# Nanobody substitutions against a viral DUF5824 domain-containing protein

Target, a viral DUF5824 domain-containing protein: MAVRRKPLSAKTLATLRAKAKKSKLFNLADLKASFRRGQGAFLSAGSRPRIPMNAWAMARVNKLIKRGRSGTFDKDIIRRASKRKRK

Starting nanobody (both chains are numbered sequentially): QVQLQESGGGLVQAGGSLRLSCAASERLSSIAMQGWFRQGPGKEREFAAAIANDFWEEYYADSVKGRFTISRDNDKNTVYLQMNSLKPDDTAVYYCAAVYFFAEIRDGRRSKNDYWGQGTQVTVSS

Here is the predicted structure of the unmutated complex.
């Protein structure tokens, strides 16, 4: 059975929208995708909660934004965003 | 070879306050979050509070929300935990941690997790 993910909370969506609005490279869909991957990576790492899942997932989004085109993860997202911006 | 050093622990009466500090030996650009974990007598280590490195989002365990405040001074590479309205249940060793995000690491970092301090004791008496 595939693990069912809960809908993103209104607070999480608002945070992602604000980040997307300020980003020159990534749109909301990009940041939502990265956030969901962060949730997935947290779940795959097992049941030892060190940091809350949503904090972990948002940290992934923050690093994606900070590193931009130089990022080392979410490379498919970086590539499609870069093609969209032609630079 | 990052080292984290906690300070500010001690003995305090219920209702009192303490401020913990966590100084890092160097600035780390790859740290995703810095935070505090605690381990009470006979209990497992549990999350208390964390602050995101790049956008300063704050996260708290439900048990400390409203009473604890995390903050960061980037110039001093130091994270603080202000603990107010302390309760005996807050008695624990408090550990500072620096948490990395690693989606695609093929060397070095796979053998080591996040950085942890040695801990500082907080004891809240009734």
């Amino acid at each position: 059975m595939a693990v069912r993910r809960k809908p993103l909370s209104a607070k999480t969506l608002a945070t992602l929208r604000a980040k997307a609005k300020k980003s020159k490279l990534f749109n909301l869909a990009d940041l939502k995708a990265s956030f969901r991957r962060g949730q997935g990576a947290f779940l795959s790492a097992g049941s030892r909660p060190r940091i809350p899942m949503n904090a972990w997932a948002m940290a992934r989004v923050n690093k994606l934004i900070k590193r931009g085109r130089s990022g080392t993860f979410d490379k498919d997202i970086i590539r499609r965003a870069s093609k969209r911006k032609r630079k | 070879q990052v080292q984290l050093q906690e300070s500010g622990g001690g003995l305090v009466q219920a209702g009192g306050s303490l401020r913990l500090s966590c100084a890092a030996s160097e600035r780390l650009s790859s740290i995703a979050m810095q935070g505090w974990f605690r381990q009470g007598p006979g209990k497992e280590r549990e999350f208390a509070a964390a602050i995101a490195n790049d956008f300063w989002e704050e996260y708290y365990a439900d048990s400390v929300k409203g009473r604890f405040t995390i903050s960061r001074d980037n110039d001093k590479n130091t994270v603080y935990l202000q603990m107010n309205s302390l309760k005996p249940d807050d008695t624990a060793v408090y550990y500072c941690a620096a948490v990395y995000f690693f989606a695609e690491i093929r060397d070095g970092r796979r053998s080591k997790n996040d950085y942890w301090g040695q801990g500082t004791q907080v004891t809240v008496s009734s």

All structures and binding outcomes here are computed, not measured.

## A32→Q and F55→L

These substitutions yield a binder predicted to grip the target less firmly than the starting design. A32 in CDR1 grazes the target's A59 and K63, while F55 in CDR2 packs against its N62 and I65. Glutamine needs more room and leucine offers less flat surface, but the variant has no reliable pose to show which matters.

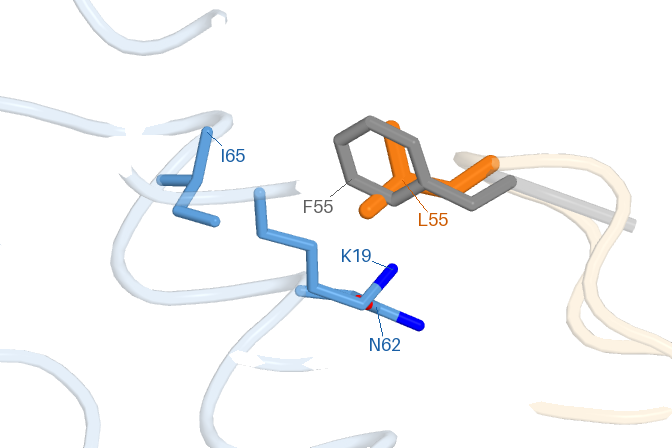
F55→L, with the old side chain gray, the new one orange and target K19, N62 and I65 blue. In every panel, a dashed line is a polar contact in that particular model; some don't hold up in repeat predictions, and the text doesn't count them.

## Y59→F and F101→Y

Adding this pair should weaken binding relative to the current lead, still the starting design. Y59 in CDR2 rests on target A55, and F101 in CDR3 on target W56, R60 and F73. One ring loses a hydroxyl and the other gains one, which might be awkward to bury. The new contacts are uncertain.

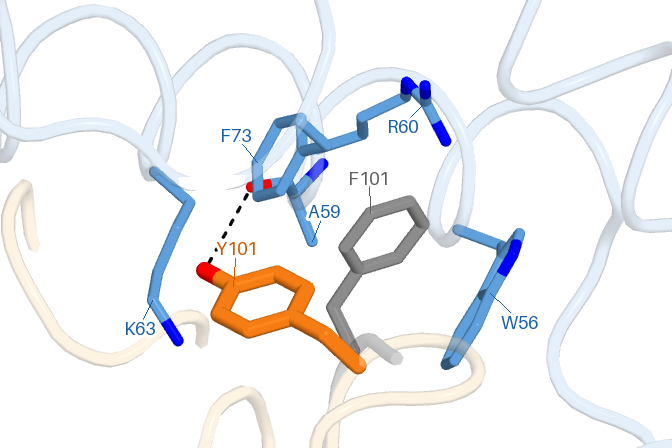
F101→Y near target W56, R60 and F73.

## I31→E, D54→N and A103→W

With these applied, predicted binding goes down. In the lead, I31 (CDR1) brushes target K63, D54 (CDR2) forms a salt bridge with that lysine, and A103 (CDR3) touches target F73. Asparagine removes the bridging charge and tryptophan adds considerable bulk. Either could hurt, though no dependable pose emerges.

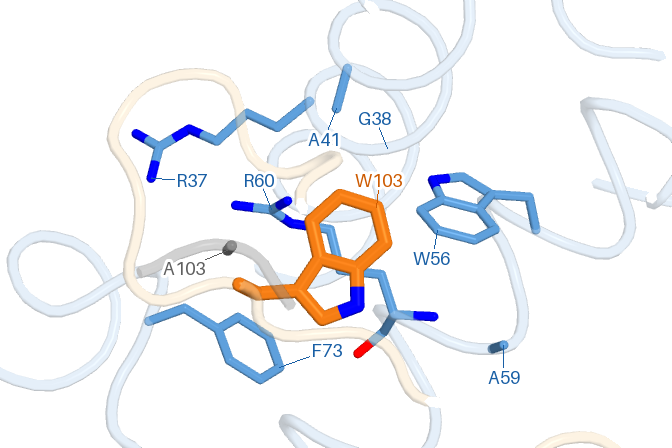
A103→W near target W56, R60 and F73, with the designs superimposed.

## Y59→V and F101→Y

This variant is modelled to hold the target less firmly than the lead. Valine has less reach toward target A55 than tyrosine, and the ring beside target W56 again gains a hydroxyl. F101→Y has now appeared in both setbacks involving position 59, so we cannot separate their effects.

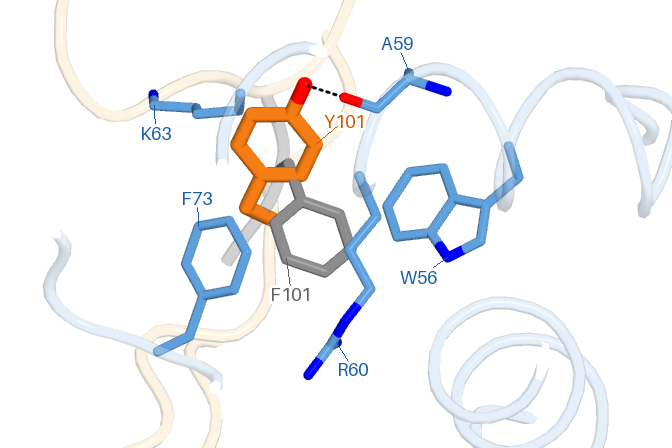
F101→Y beside target W56, A59 and K63.

## Y59→F and D114→E

These changes should make binding weaker. D114 in CDR3 forms a salt bridge with target R50, and glutamate keeps the charge on a longer arm. Phenylalanine keeps the ring that meets target A55. Both are conservative, yet the variant cannot be placed confidently, and the contacts do not explain why.

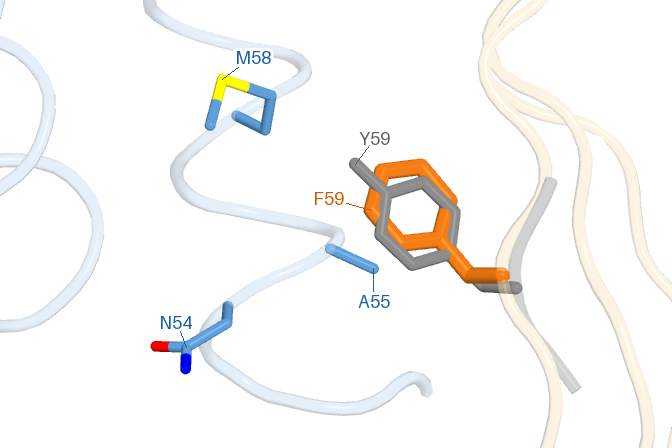
Y59→F near target N54, A55 and M58.

## S29→P, Y59→T and Y100→F

Computed binding falls with these substitutions. The backbone of S29 in CDR1 hydrogen-bonds to target K63, and proline could reshape that stretch. Threonine removes the ring over target A55, while Y100 in CDR3 only skims target W56. Without a trustworthy pose, these remain possible explanations.

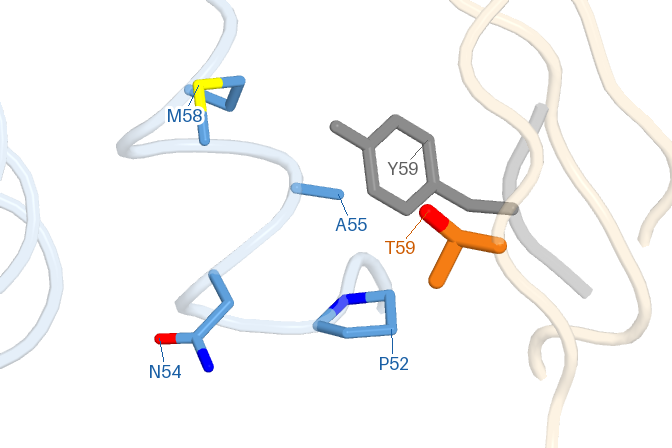
Y59→T near target P52, A55 and M58.

## S29→A, N53→K and Y59→E

The resulting binder has a looser predicted grip than the lead. Alanine could in principle keep the backbone bond at position 29. However, N53 in CDR2 lies close to target K63, where another lysine may be repelled, and glutamate puts charge against nonpolar target A55. The variant's placement is unresolved.

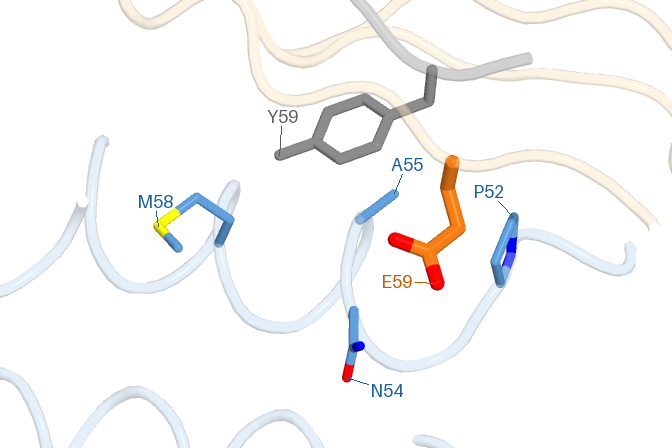
Y59→E beside target P52, N54 and A55.

## I31→N, N53→G and D54→E

Adding these is expected to weaken binding. I31 and N53 make only glancing contact with target K63, whereas D54 pairs with its charge and also lies against target K66. Keeping an acid at position 54 is evidently not enough here. Its length may matter, or glycine may loosen CDR2.

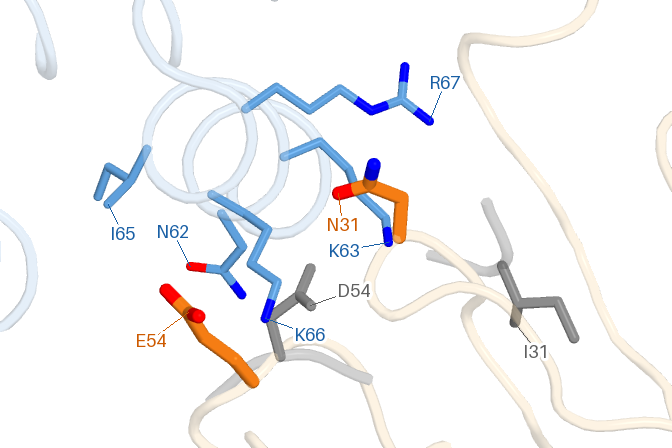
D54→E and I31→N near target K63, K66 and R67, with the designs superimposed.

## D54→R, F101→I and E104→D

If these are applied, modelled binding declines. Arginine puts positive charge beside target K63 and K66, making repulsion a plausible cause. In CDR3, isoleucine replaces the ring against target W56, R60 and F73, and aspartate shortens a residue that hardly reaches target T72. No credible pose distinguishes their contributions.

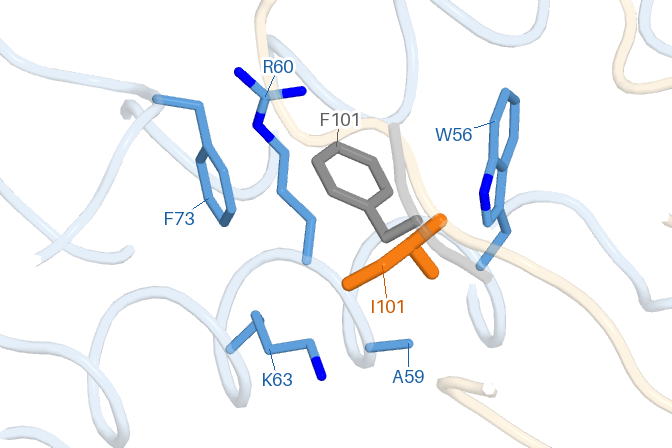
F101→I near target W56, R60 and F73.

## N53→T and G108→D

This pair yields a binder predicted to grip the target more firmly, and it becomes the current lead. T53 brushes target K63 much as asparagine did. G108 in CDR3 has no stable contact, but its replacement, D108, forms a salt bridge with R48 in a target loop. The binder's F102 also gains packing against target W56.

An added acid suits this basic surface and is the likelier contributor, although neither substitution is tested alone. Both carry forward.

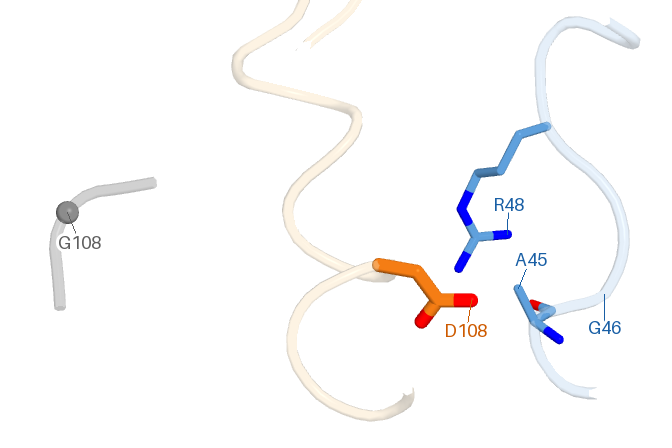
G108→D near target A45, G46 and R48, with the designs superimposed.

## D54→Q and Y59→L

These should make binding much weaker than in the new lead. There, D54 bridges to target K63 and packs against target N62 and K66. Glutamine is longer and uncharged, and leucine cannot present a flat ring to target A55. Either might explain the drop, but the variant's contacts are unknown.

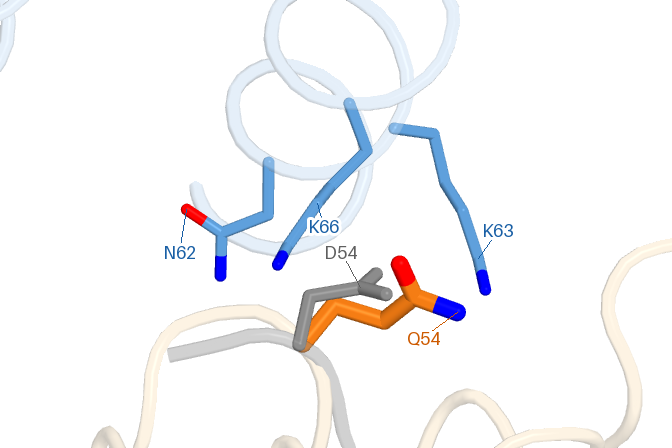
D54→Q near target N62, K63 and K66, with the designs superimposed.

## D54→N, F55→L and I105→R

Predicted binding goes down sharply with this set. It removes both the acid facing target K63 and the ring lying on target N62, I65 and K66. In CDR3, a long cation replaces I105, which rests on target S44. No convincing pose results, perhaps because neighboring CDR2 contacts are disturbed together.

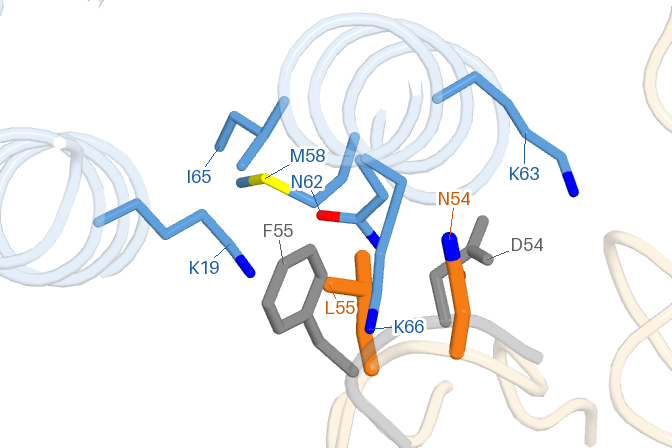
F55→L and D54→N near target N62, K63, I65 and K66, with the designs superimposed.

## E57→M, Y100→T and F101→I

This variant's computed grip is far weaker than the lead's. E57 in CDR2 forms a salt bridge with target K19 and a hydrogen bond with target N62, and methionine is suited to neither. The other substitutions remove rings near target W56. Losing the polar contacts is a reasonable suspect, though unconfirmed.

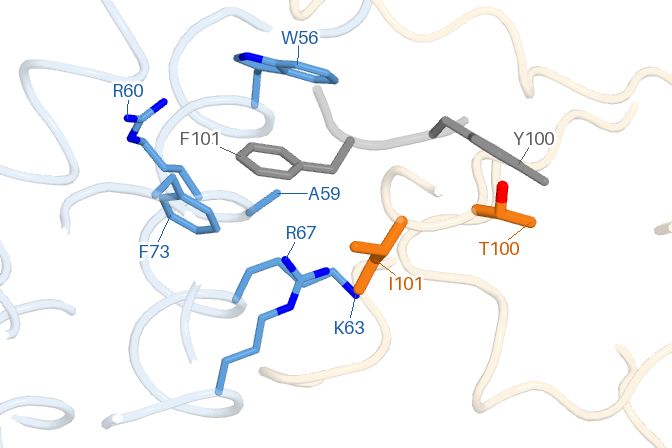
F101→I and Y100→T near target W56, R60 and F73, with the designs superimposed.

## S30→T, F55→W and A103→G

Adding these should weaken binding substantially. S30 in CDR1 has no lasting target contact. Tryptophan may be too large for F55's place against target N62, I65 and K66. A103 packs on target F73 and hydrogen-bonds through its backbone to target R60, so glycine removes packing surface and may loosen the loop. The new arrangement is uncertain.

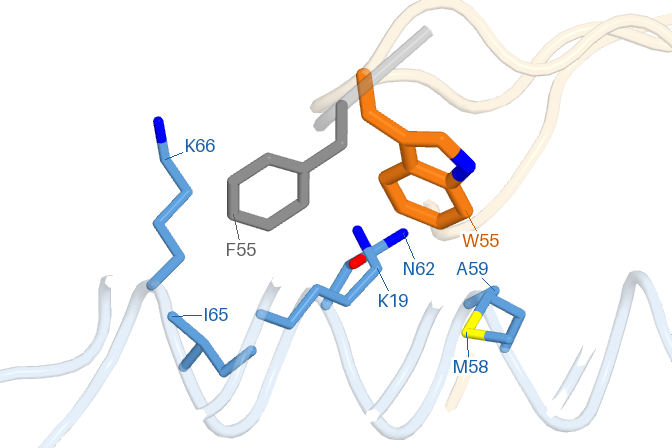
F55→W near target N62, I65 and K66.

## S29→K and I31→L

With this pair, expected binding falls. Both CDR1 positions only graze target K63 in the lead, so existing contacts explain little. Lysine beside lysine could be unfavorable, or leucine might alter the loop's shape, but the variant cannot be positioned reliably.

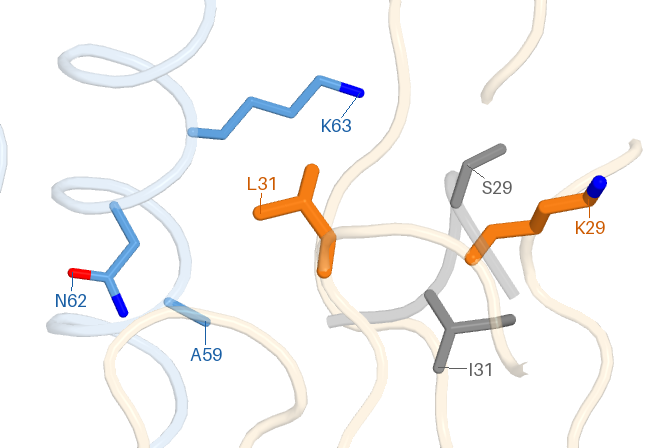
I31→L and S29→K near target A59, N62 and K63.

## S30→M, F55→L and Y59→F

These yield a binder modelled to grip far less firmly. Methionine occupies a position with no steady partner, leucine replaces the ring on target N62 and I65, and the ring over target A55 loses its hydroxyl. F55→L and Y59→F both recur in weaker variants, which suggests keeping the originals without isolating either effect.

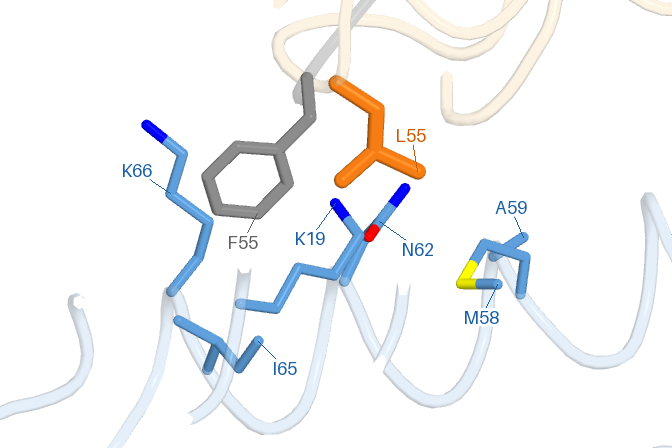
F55→L near target N62, I65 and K66, with the designs superimposed.

## I31→R, A52→Y and D108→R

These changes should make binding much weaker. Arginine at position 108 puts a like charge where the lead bridges to target R48, and arginine at 31 adds another near target K63. Tyrosine enlarges A52 in CDR2, which just reaches target N62. Repulsion and crowding are plausible, with no secure pose to confirm them.

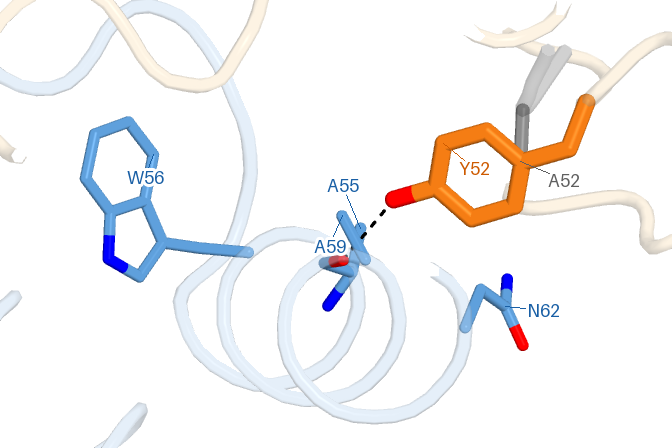
A52→Y near target A55, A59 and N62.

## F101→I, A103→I and R110→M

When these are applied, predicted binding rises greatly, and the variant becomes the current lead. The pose shifts. F101 previously lay against target W56, R60, K63 and F73, whereas I101 packs on target W56 and A59 and makes a backbone hydrogen bond to target K63. I103 lacks alanine's backbone bond to target R60 but packs against target R60, K63 and F73. R110 had no steady contact, while M110 settles against target A41, W56 and R60.

Elsewhere, the binder's S29 gains a backbone hydrogen bond to target K66, E57 meets target T15, and K112 meets target S47. The binder loses D54's bridge to target K63 and F102's packing on target W56.

Flexible or branched nonpolar side chains probably suit this patch of aromatic rings and long basic side chains, whose stems offer packing surface. Removing a cation may also help. F101→I appeared in weaker variants earlier, so the credit belongs to the combination, which carries forward.

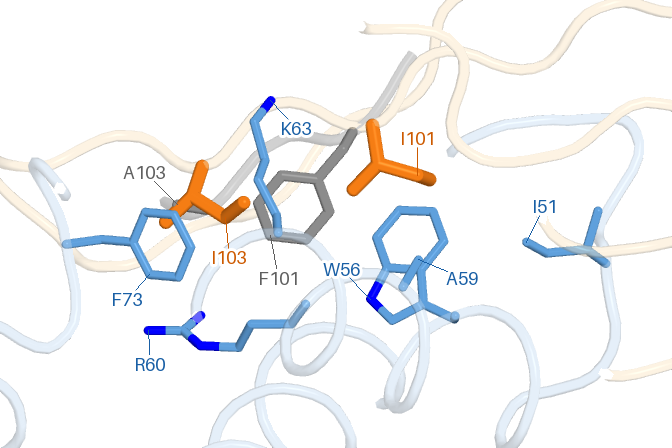
F101→I and A103→I near target W56, A59, R60, K63 and F73.

## D54→Y and S111→M

This pair yields a far weaker predicted grip than the current lead's. D54 now bridges to target K66, and tyrosine replaces its charge with a bulky ring. Methionine enlarges S111 in CDR3, which skims target S47 and W56. Losing the bridge could explain the result, but the variant's pose is unresolved.

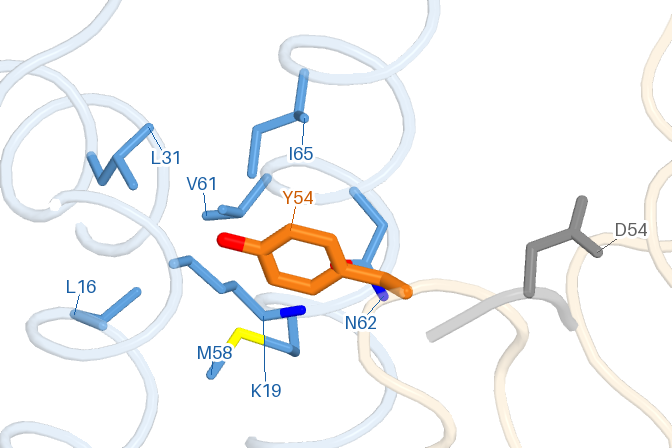
D54→Y near target K19, M58, N62 and I65, with the designs superimposed.

## The resulting design

The best design carries N53→T, F101→I, A103→I, G108→D and R110→M. Its predicted binding is much stronger than the starting nanobody's, though its modelled interface is only moderately certain.

Final sequence: QVQLQESGGGLVQAGGSLRLSCAASERLSSIAMQGWFRQGPGKEREFAAAIATDFWEEYYADSVKGRFTISRDNDKNTVYLQMNSLKPDDTAVYYCAAVYIFIEIRDDRMSKNDYWGQGTQVTVSS

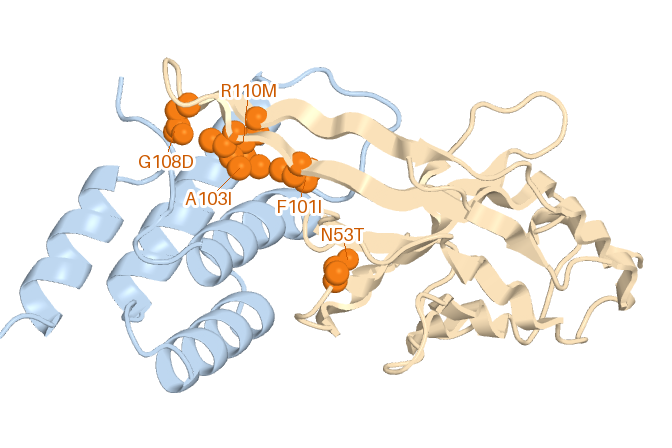
The whole complex, with the target pale blue, the binder pale orange and side chains that differ from the start as orange spheres.

## What this target wants from a binder

The predictions favor aliphatic side chains in CDR3, with I101, I103 and M110 together covering the target's helical patch around W56 and R60 and reaching its loop residue F73. Nearby, the binder's M33, framework residues F37, F47 and W116, and the stem of K112 pack along the target's P49–P52 loop.

They also favor well-placed acids. Binder D54 pairs with target K66, and E57 with target K19. Binder D108 now pairs with target R60 instead of R48, although it sits near the like charge of target D74. In CDR2, the preferred rings are F55 against target N62 and I65, and Y59 against target A55.

The predictions argue against replacing D54, F55 or Y59, even conservatively, and against adding positive charge near target K63, K66 or R48. Every variant doing so fares worse. Because substitutions always come in groups and the weaker variants lack reliable poses, these preferences are inferred from patterns rather than established position by position.